Scientist: The target is a glycoside hydrolase family protein from Pseudomonadota, and the binder is a 74-residue minibinder.

Target: MNRDLLEHELIADEGLKLRVYKDTVGKHTIGVGRNLDRVGGGLSEAEQKALHLTTQQLINGHSITQPQALLLLDNDIDEAVRQALREFPWWSRLSDPRQRALVNMVFNMGMHTLLTFTQTLAYLKAGEFALAAVNLAKSKWASQVGARSQRICDMIRVG

Starting design: MSERLRKIKEEAKELLWLGDFDPEKDSEEDLVELLKIVRKAFFKYYGIKMTPEFREVFREAYEEVYEEKLREAR

Predicted starting complex, target first:
Amino acid sequence: MNRDLLEHELIADEGLKLRVYKDTVGKHTIGVGRNLDRVGGGLSEAEQKALHLTTQQLINGHSITQPQALLLLDNDIDEAVRQALREFPWWSRLSDPRQRALVNMVFNMGMHTLLTFTQTLAYLKAGEFALAAVNLAKSKWASQVGARSQRICDMIRVG
Amino acid sequence: MSERLRKIKEEAKELLWLGDFDPEKDSEEDLVELLKIVRKAFFKYYGIKMTPEFREVFREAYEEVYEEKLREAR
Repeated sequence: MNRDLLEHELIADEGLKLRVYKDTVGKHTIGVGRNLDRVGGGLSEAEQKALHLTTQQLINGHSITQPQALLLLDNDIDEAVRQALREFPWWSRLSDPRQRALVNMVFNMGMHTLLTFTQTLAYLKAGEFALAAVNLAKSKWASQVGARSQRICDMIRVG
Repeated sequence: MSERLRKIKEEAKELLWLGDFDPEKDSEEDLVELLKIVRKAFFKYYGIKMTPEFREVFREAYEEVYEEKLREAR
């Protein structure tokens, strides 16, 4: 999978912010879409050590640098890829755009939500990419995220 | 209902709402499988073990989203 393309796509989709802000649903967010209110905490112990910062310091307004934001993004992509490999043994056999599309969805909604897309995932596993894209486009997620979903559906359909 | 349970129910409703289950087409067997997926997801990604309370919360979440999806389809 082309990580440079994925990183650029995620930065474009999520933005890059050096101070904590609240997203559209009120979650503390920093860097490239890193949710600090997620279950399990905002920064891991390793991340706090690497940044020399705590989650609470960020919530209190401490900024990060761009290299630190990219380190968090890199870790989030690693986690999303690990989850995709664990949940979808067929994911690694998809084309590069289709791999990036799924990781982008994991980034946006989380693996726990993506797993409920049972029919879309069945189509992807079967190689029915046009059907997968059509089905995904009908979801409430697609109407909620707008242009991001249109791009993701096109990536799945065209490959 | 406790604050923890309310938060879990709202998260379960959100993922069920966003997902692609179709209340007009899905069978009871599809429902059972969907609820298994939800329970596994919450255990795997939130460390929440299935108890009678959580099972009931997920069932309530499903029923509420089911009715809402049906209302929007009509």

How does the binder sit?

Colleague: All structures and binding effects here are computed, not measured. The binder's first helix lays Leu15, Trp17 and Leu18 against the target's Thr113, Thr116, Lys140 and Trp141. Its loop residue Asp20 hydrogen-bonds to the target's Thr118, Thr120 and Asn135. Its second helix runs past the target's Arg86, Glu87, His112 and Leu115, and its third pairs Glu72 with the target's Lys140.

Scientist: What does R74Q do, at the binder's tail?

Colleague: Predicted binding is unchanged. Neither side chain keeps a contact with the target, so the parent sequence stays.

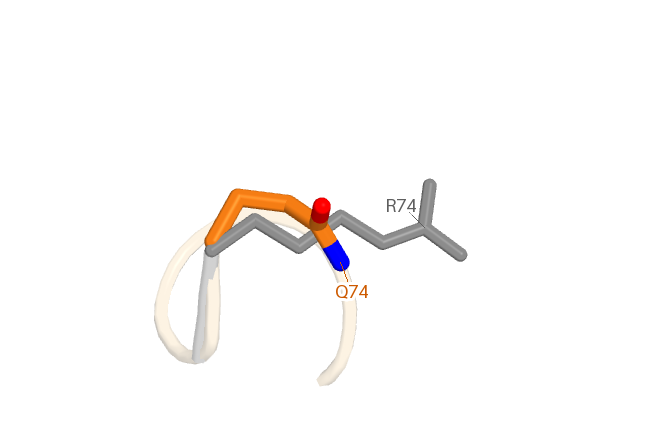
R74Q, with no target residue near enough to draw; close-ups show old side chains gray, new ones orange and target residues blue. The close-ups each come from a single predicted structure, whose polar contacts are dashed; the text follows the consensus of the predictions, so the two can differ.

Scientist: And L18F, in the first helix?

Colleague: That mutant ranks worse. Leucine rests against the target's Thr113 and Trp141, whereas phenylalanine leaves the binder's placement uncertain. The rigid ring may fit that space poorly.

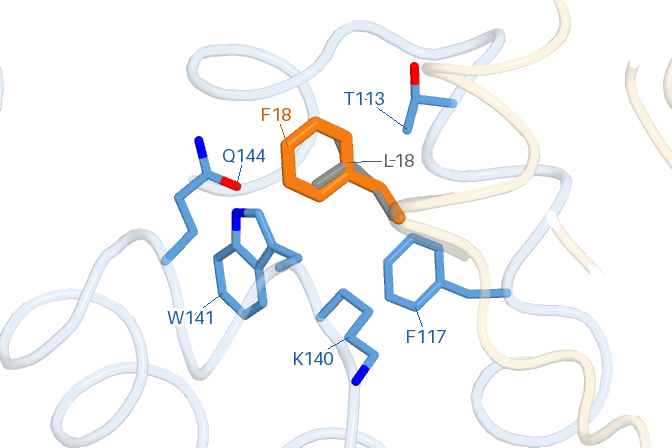
L18F with target Thr113, Phe117, Lys140 and Trp141.

Scientist: What about L15Y?

Colleague: It is predicted to be deleterious. Leucine touches the target's Thr113 and Thr116; with tyrosine, no reliable complex emerges. There may be too little room for a ring.

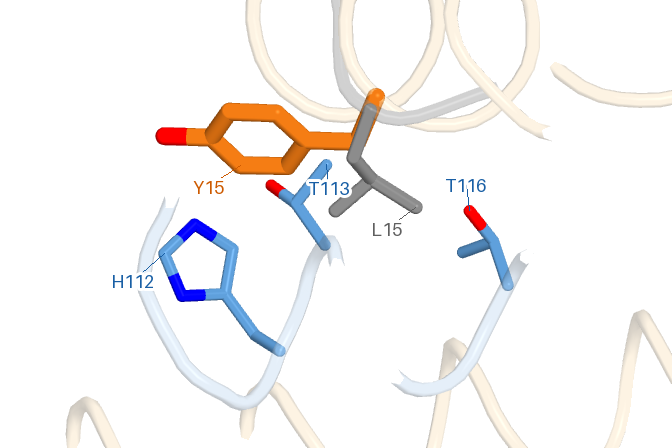
L15Y with target His112, Thr113 and Thr116.

Scientist: How does K44W fare, in the second helix?

Colleague: Predicted binding is reduced. Lysine forms a salt bridge with the target's Glu87, despite lying near the like-charged Arg86. Tryptophan cannot form that bridge, but its placement is too uncertain to reveal the cause.

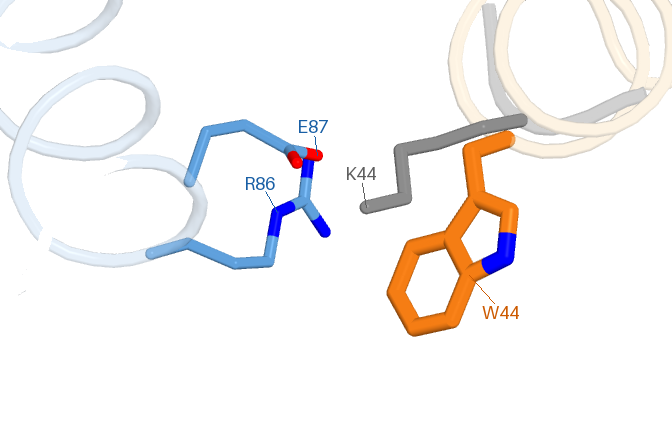
K44W with target Arg86 and Glu87.

Scientist: And K44Y+Y46M?

Colleague: This ranks better and becomes the parent sequence. Tyr44 makes no stable contact, giving up both the salt bridge and the repulsion. Met46 still touches the target's His112, without tyrosine's hydrogen bond there or its contact with Val39. The binder's Tyr45 gains the target's Leu115. Charge relief or repacking could help, but neither edit can be credited alone.

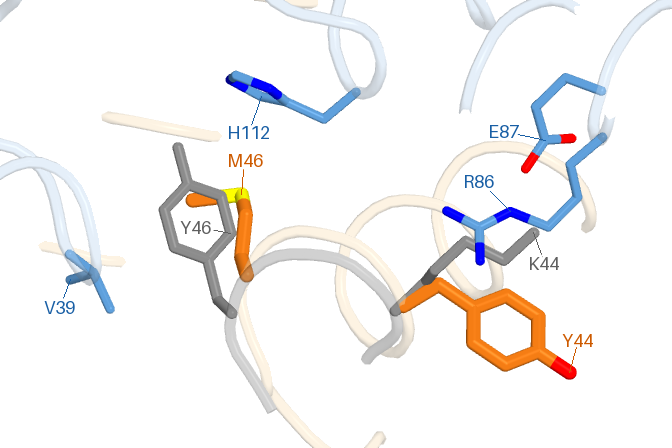
K44Y+Y46M with target Val39, Arg86, Glu87 and His112.

Scientist: What comes of L34A?

Colleague: It is predicted to be neutral and is not kept. Leucine touches the target's Thr116, while alanine meets Thr118. Gains and losses elsewhere seem to balance, so a large side chain looks dispensable here.

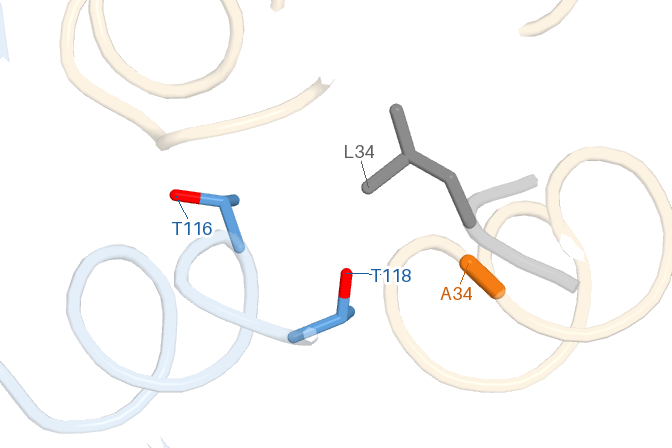
L34A with target Thr116 and Thr118.

Scientist: How about L15I+A41K?

Colleague: Predicted binding is improved, and both edits enter the parent sequence. Ile15 keeps leucine's contacts with the target's His112, Thr113 and Thr116, adding a backbone hydrogen bond to Thr116. Where Ala41 touched the target's His112, lysine reaches Leu115 and forms a salt bridge with Glu87. That plausibly replaces the charge pair lost earlier, though the edits' shares are unresolved.

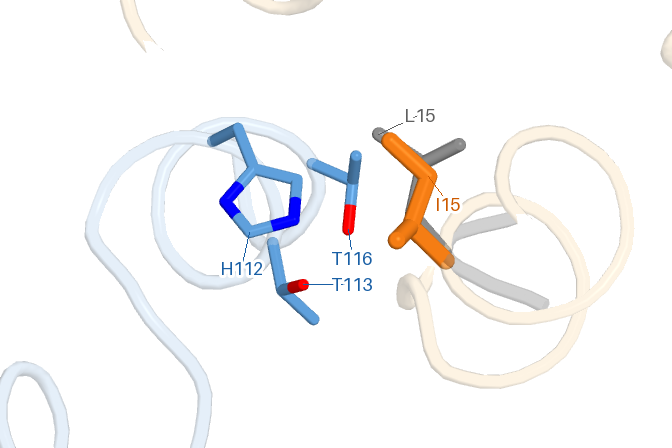
L15I with target His112, Thr113 and Thr116.

Scientist: What does E11S+M46V do?

Colleague: It ranks far worse. Glu11 only grazes the target's His112, and serine loses that touch. Val46 sits against His112, where methionine brushed it and Val39. The binder's Ile15 and Asp20 both lose backbone hydrogen bonds to the target's Thr116. Serine and valine favor helices less than the residues they replace, which might contribute.

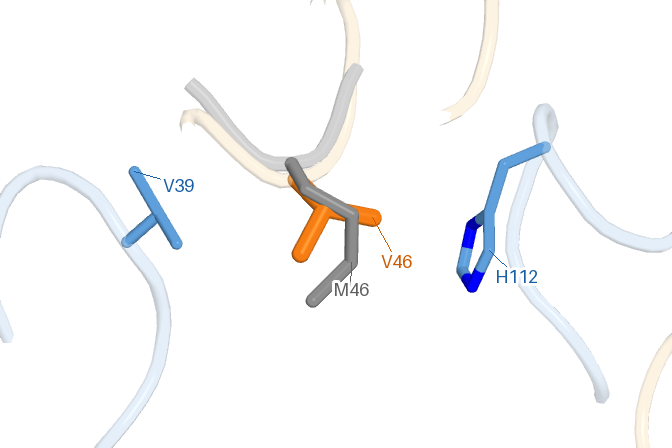
M46V with target Val39 and His112.

Scientist: And D20R+E72R?

Colleague: Predicted binding is sharply reduced, with no dependable placement. Asp20 hydrogen-bonds to the target's backbone from Thr118 to Thr120, and to the Thr120 and Asn135 side chains. A short carboxylate suits backbone NH groups, whereas arginine is long and donates hydrogen bonds. Arg72 also puts a positive charge where glutamate paired with the target's Lys140. Either edit could be responsible.

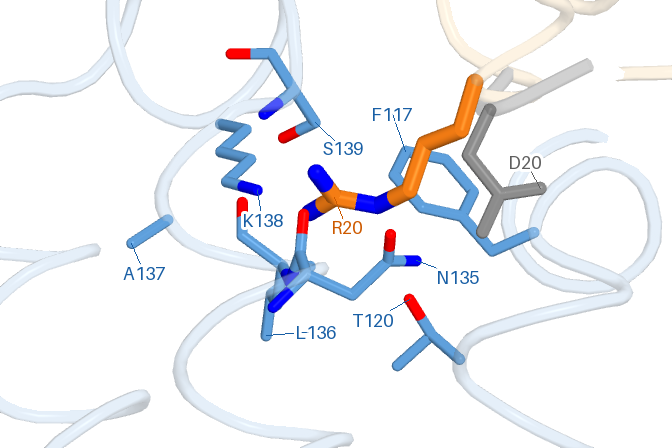
D20R laid onto the parent sequence's pose, with target Phe117, Thr120, Asn135 and Lys138.

Scientist: What about D20A+Y44F?

Colleague: This mutant is predicted to be strongly deleterious, and its pose is unresolved. Alanine removes Asp20's side-chain hydrogen bonds. Phenylalanine removes only the hydroxyl of Tyr44, which by now leans on the target's Arg86. Losing the aspartate seems the likelier cause, but that is an inference.

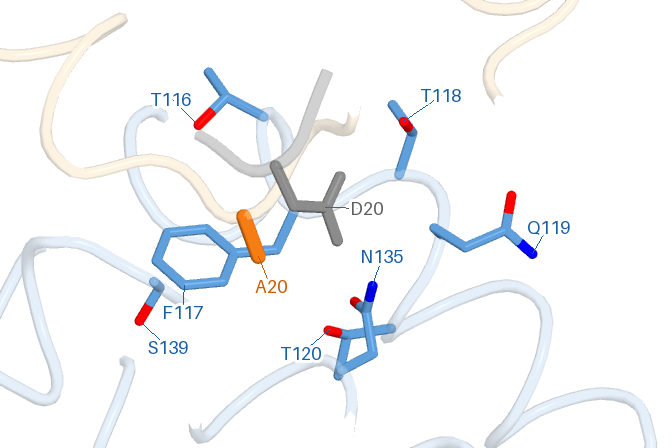
D20A with target Thr118, Gln119, Thr120 and Asn135.

Scientist: How does L18A+M46Q do?

Colleague: It ranks much worse. Leu18 nestles among the target's Thr113, Phe117, Lys140 and Trp141, while alanine merely skims Thr113, Thr116 and Phe117. Gln46 brushes the target's Val39 and His112 as methionine did, and the binder's Glu72 loses its salt bridge. An underfilled hydrophobic site at position 18 is plausible, though the glutamine may contribute.

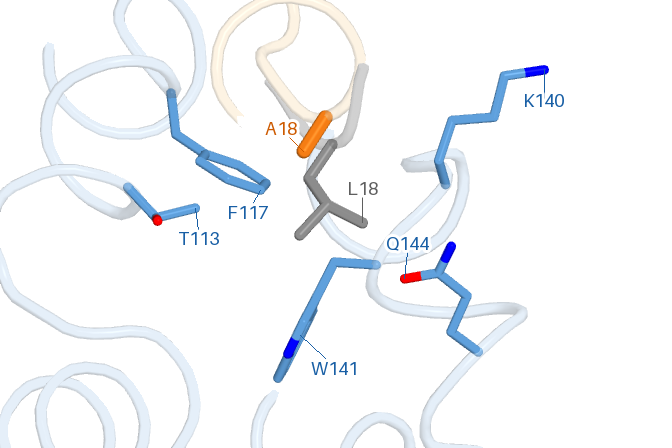
L18A with target Thr113, Phe117, Lys140 and Trp141.

Scientist: And I15E?

Colleague: Predicted binding is greatly reduced. Glutamate keeps the backbone hydrogen bond to the target's Thr116 and adds a hydrogen bond to Thr113, but loses isoleucine's nonpolar contacts. One new bond probably cannot repay stripping water from a charge.

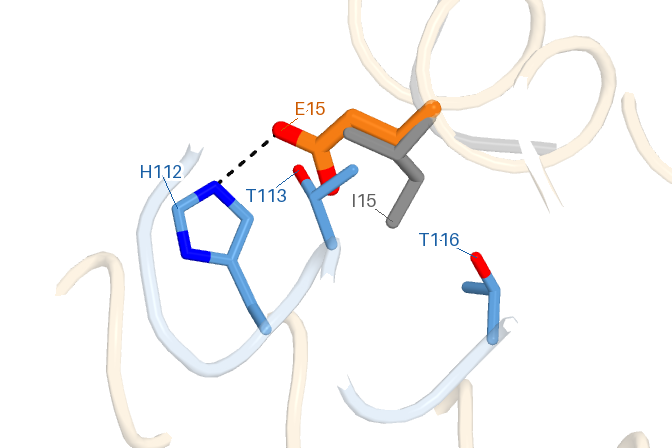
I15E with target His112, Thr113 and Thr116.

Scientist: What about I15A?

Colleague: That is predicted to be beneficial and joins the parent sequence. Alanine retains the contact with the target's Thr113 and the backbone bond to Thr116, shedding isoleucine's other contacts. The binder's Tyr45 gains the target's His112, while Asp20 loses its backbone bond to Thr116. Given the tyrosine and glutamate results, this looks like a tight spot suited to something small and uncharged.

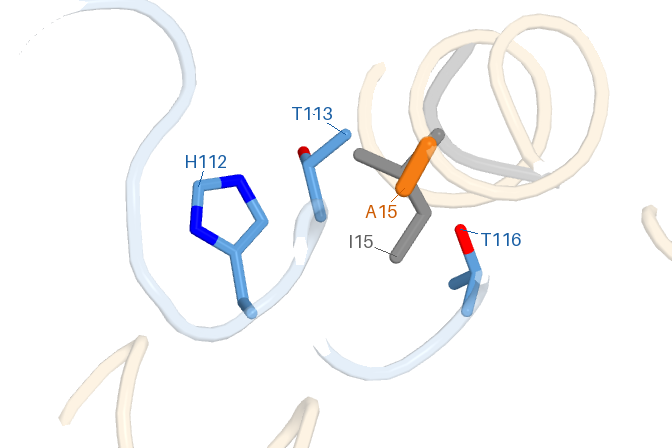
I15A with target His112, Thr113 and Thr116.

Scientist: What happens with W17G?

Colleague: The mutant ranks far worse. Tryptophan lies against the target's Lys140, and with glycine the binder has no clear placement. Glycine removes that broad surface and may also loosen the helix.

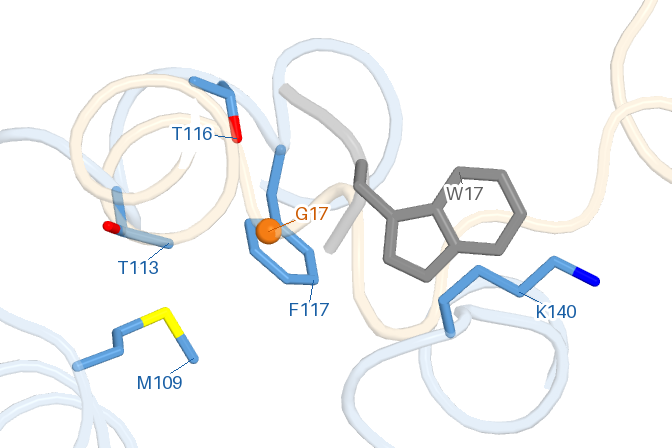
W17G laid onto the parent sequence's pose, with target Thr113, Phe117 and Lys140.

Scientist: And V38F+Y45R?

Colleague: The pair is predicted to be highly deleterious. Phe38 touches the target's Thr116, as valine did. Tyr45 spans the target's Gln83, Met111, His112 and Leu115 and hydrogen-bonds to Glu87. Arginine keeps Gln83 and His112, gaining a hydrogen bond to Gln83 and a salt bridge with Glu79, but abandons the rest. The lost ring contacts may outweigh those gains, although Phe38 could share the cost.

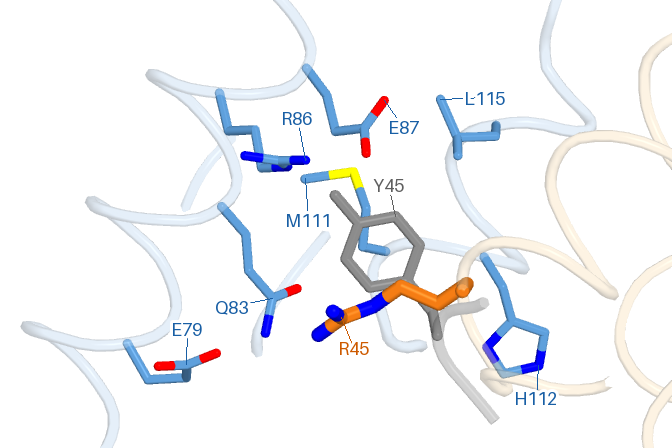
Y45R with target Glu79, Gln83, Glu87, Met111, His112 and Leu115.

Scientist: How about E28P+V38L?

Colleague: Predicted binding is unchanged, so the parent sequence stands. Neither Glu28 nor Pro28 holds a target contact. Leu38 keeps valine's contact with the target's Thr116 and adds Leu115, without evident benefit.

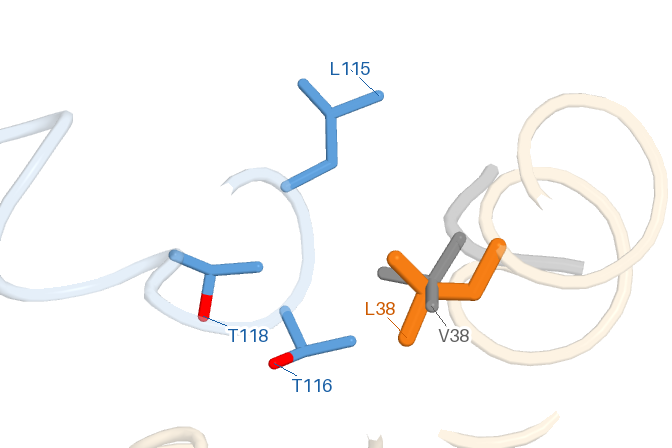
V38L with target Leu115, Thr116 and Thr118.

Scientist: Which design is best overall?

Colleague: The one carrying L15A+A41K+K44Y+Y46M. It ranks far better than the start, with a confidently modelled interface.

Final design: MSERLRKIKEEAKEALWLGDFDPEKDSEEDLVELLKIVRKKFFYYMGIKMTPEFREVFREAYEEVYEEKLREAR

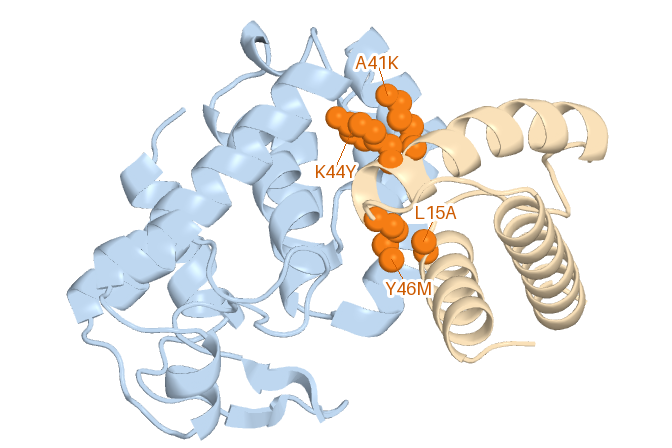
The final complex, with target pale blue, binder pale orange and side chains that differ from the start as orange spheres.

Scientist: So what does this target want from a binder?

Colleague: On the first helix, the predictions favor a small nonpolar residue at 15 against the target's Thr113, tryptophan at 17 over Lys140, and leucine at 18 beside Phe117 and Trp141. From paired edits, they more tentatively favor aspartate at 20 for the target's Thr118 to Thr120 stretch, lysine at 41 and tyrosine at 45 for its Glu87 and Leu115, tyrosine at 44 by its Arg86, methionine at 46 by its His112, and glutamate at 72 for its Lys140.

They argue against tyrosine or glutamate at binder position 15, glycine at 17, phenylalanine at 18 and tryptophan at 44. With less certainty, they also discourage shrinking Leu18, replacing Asp20 or putting arginine at 45.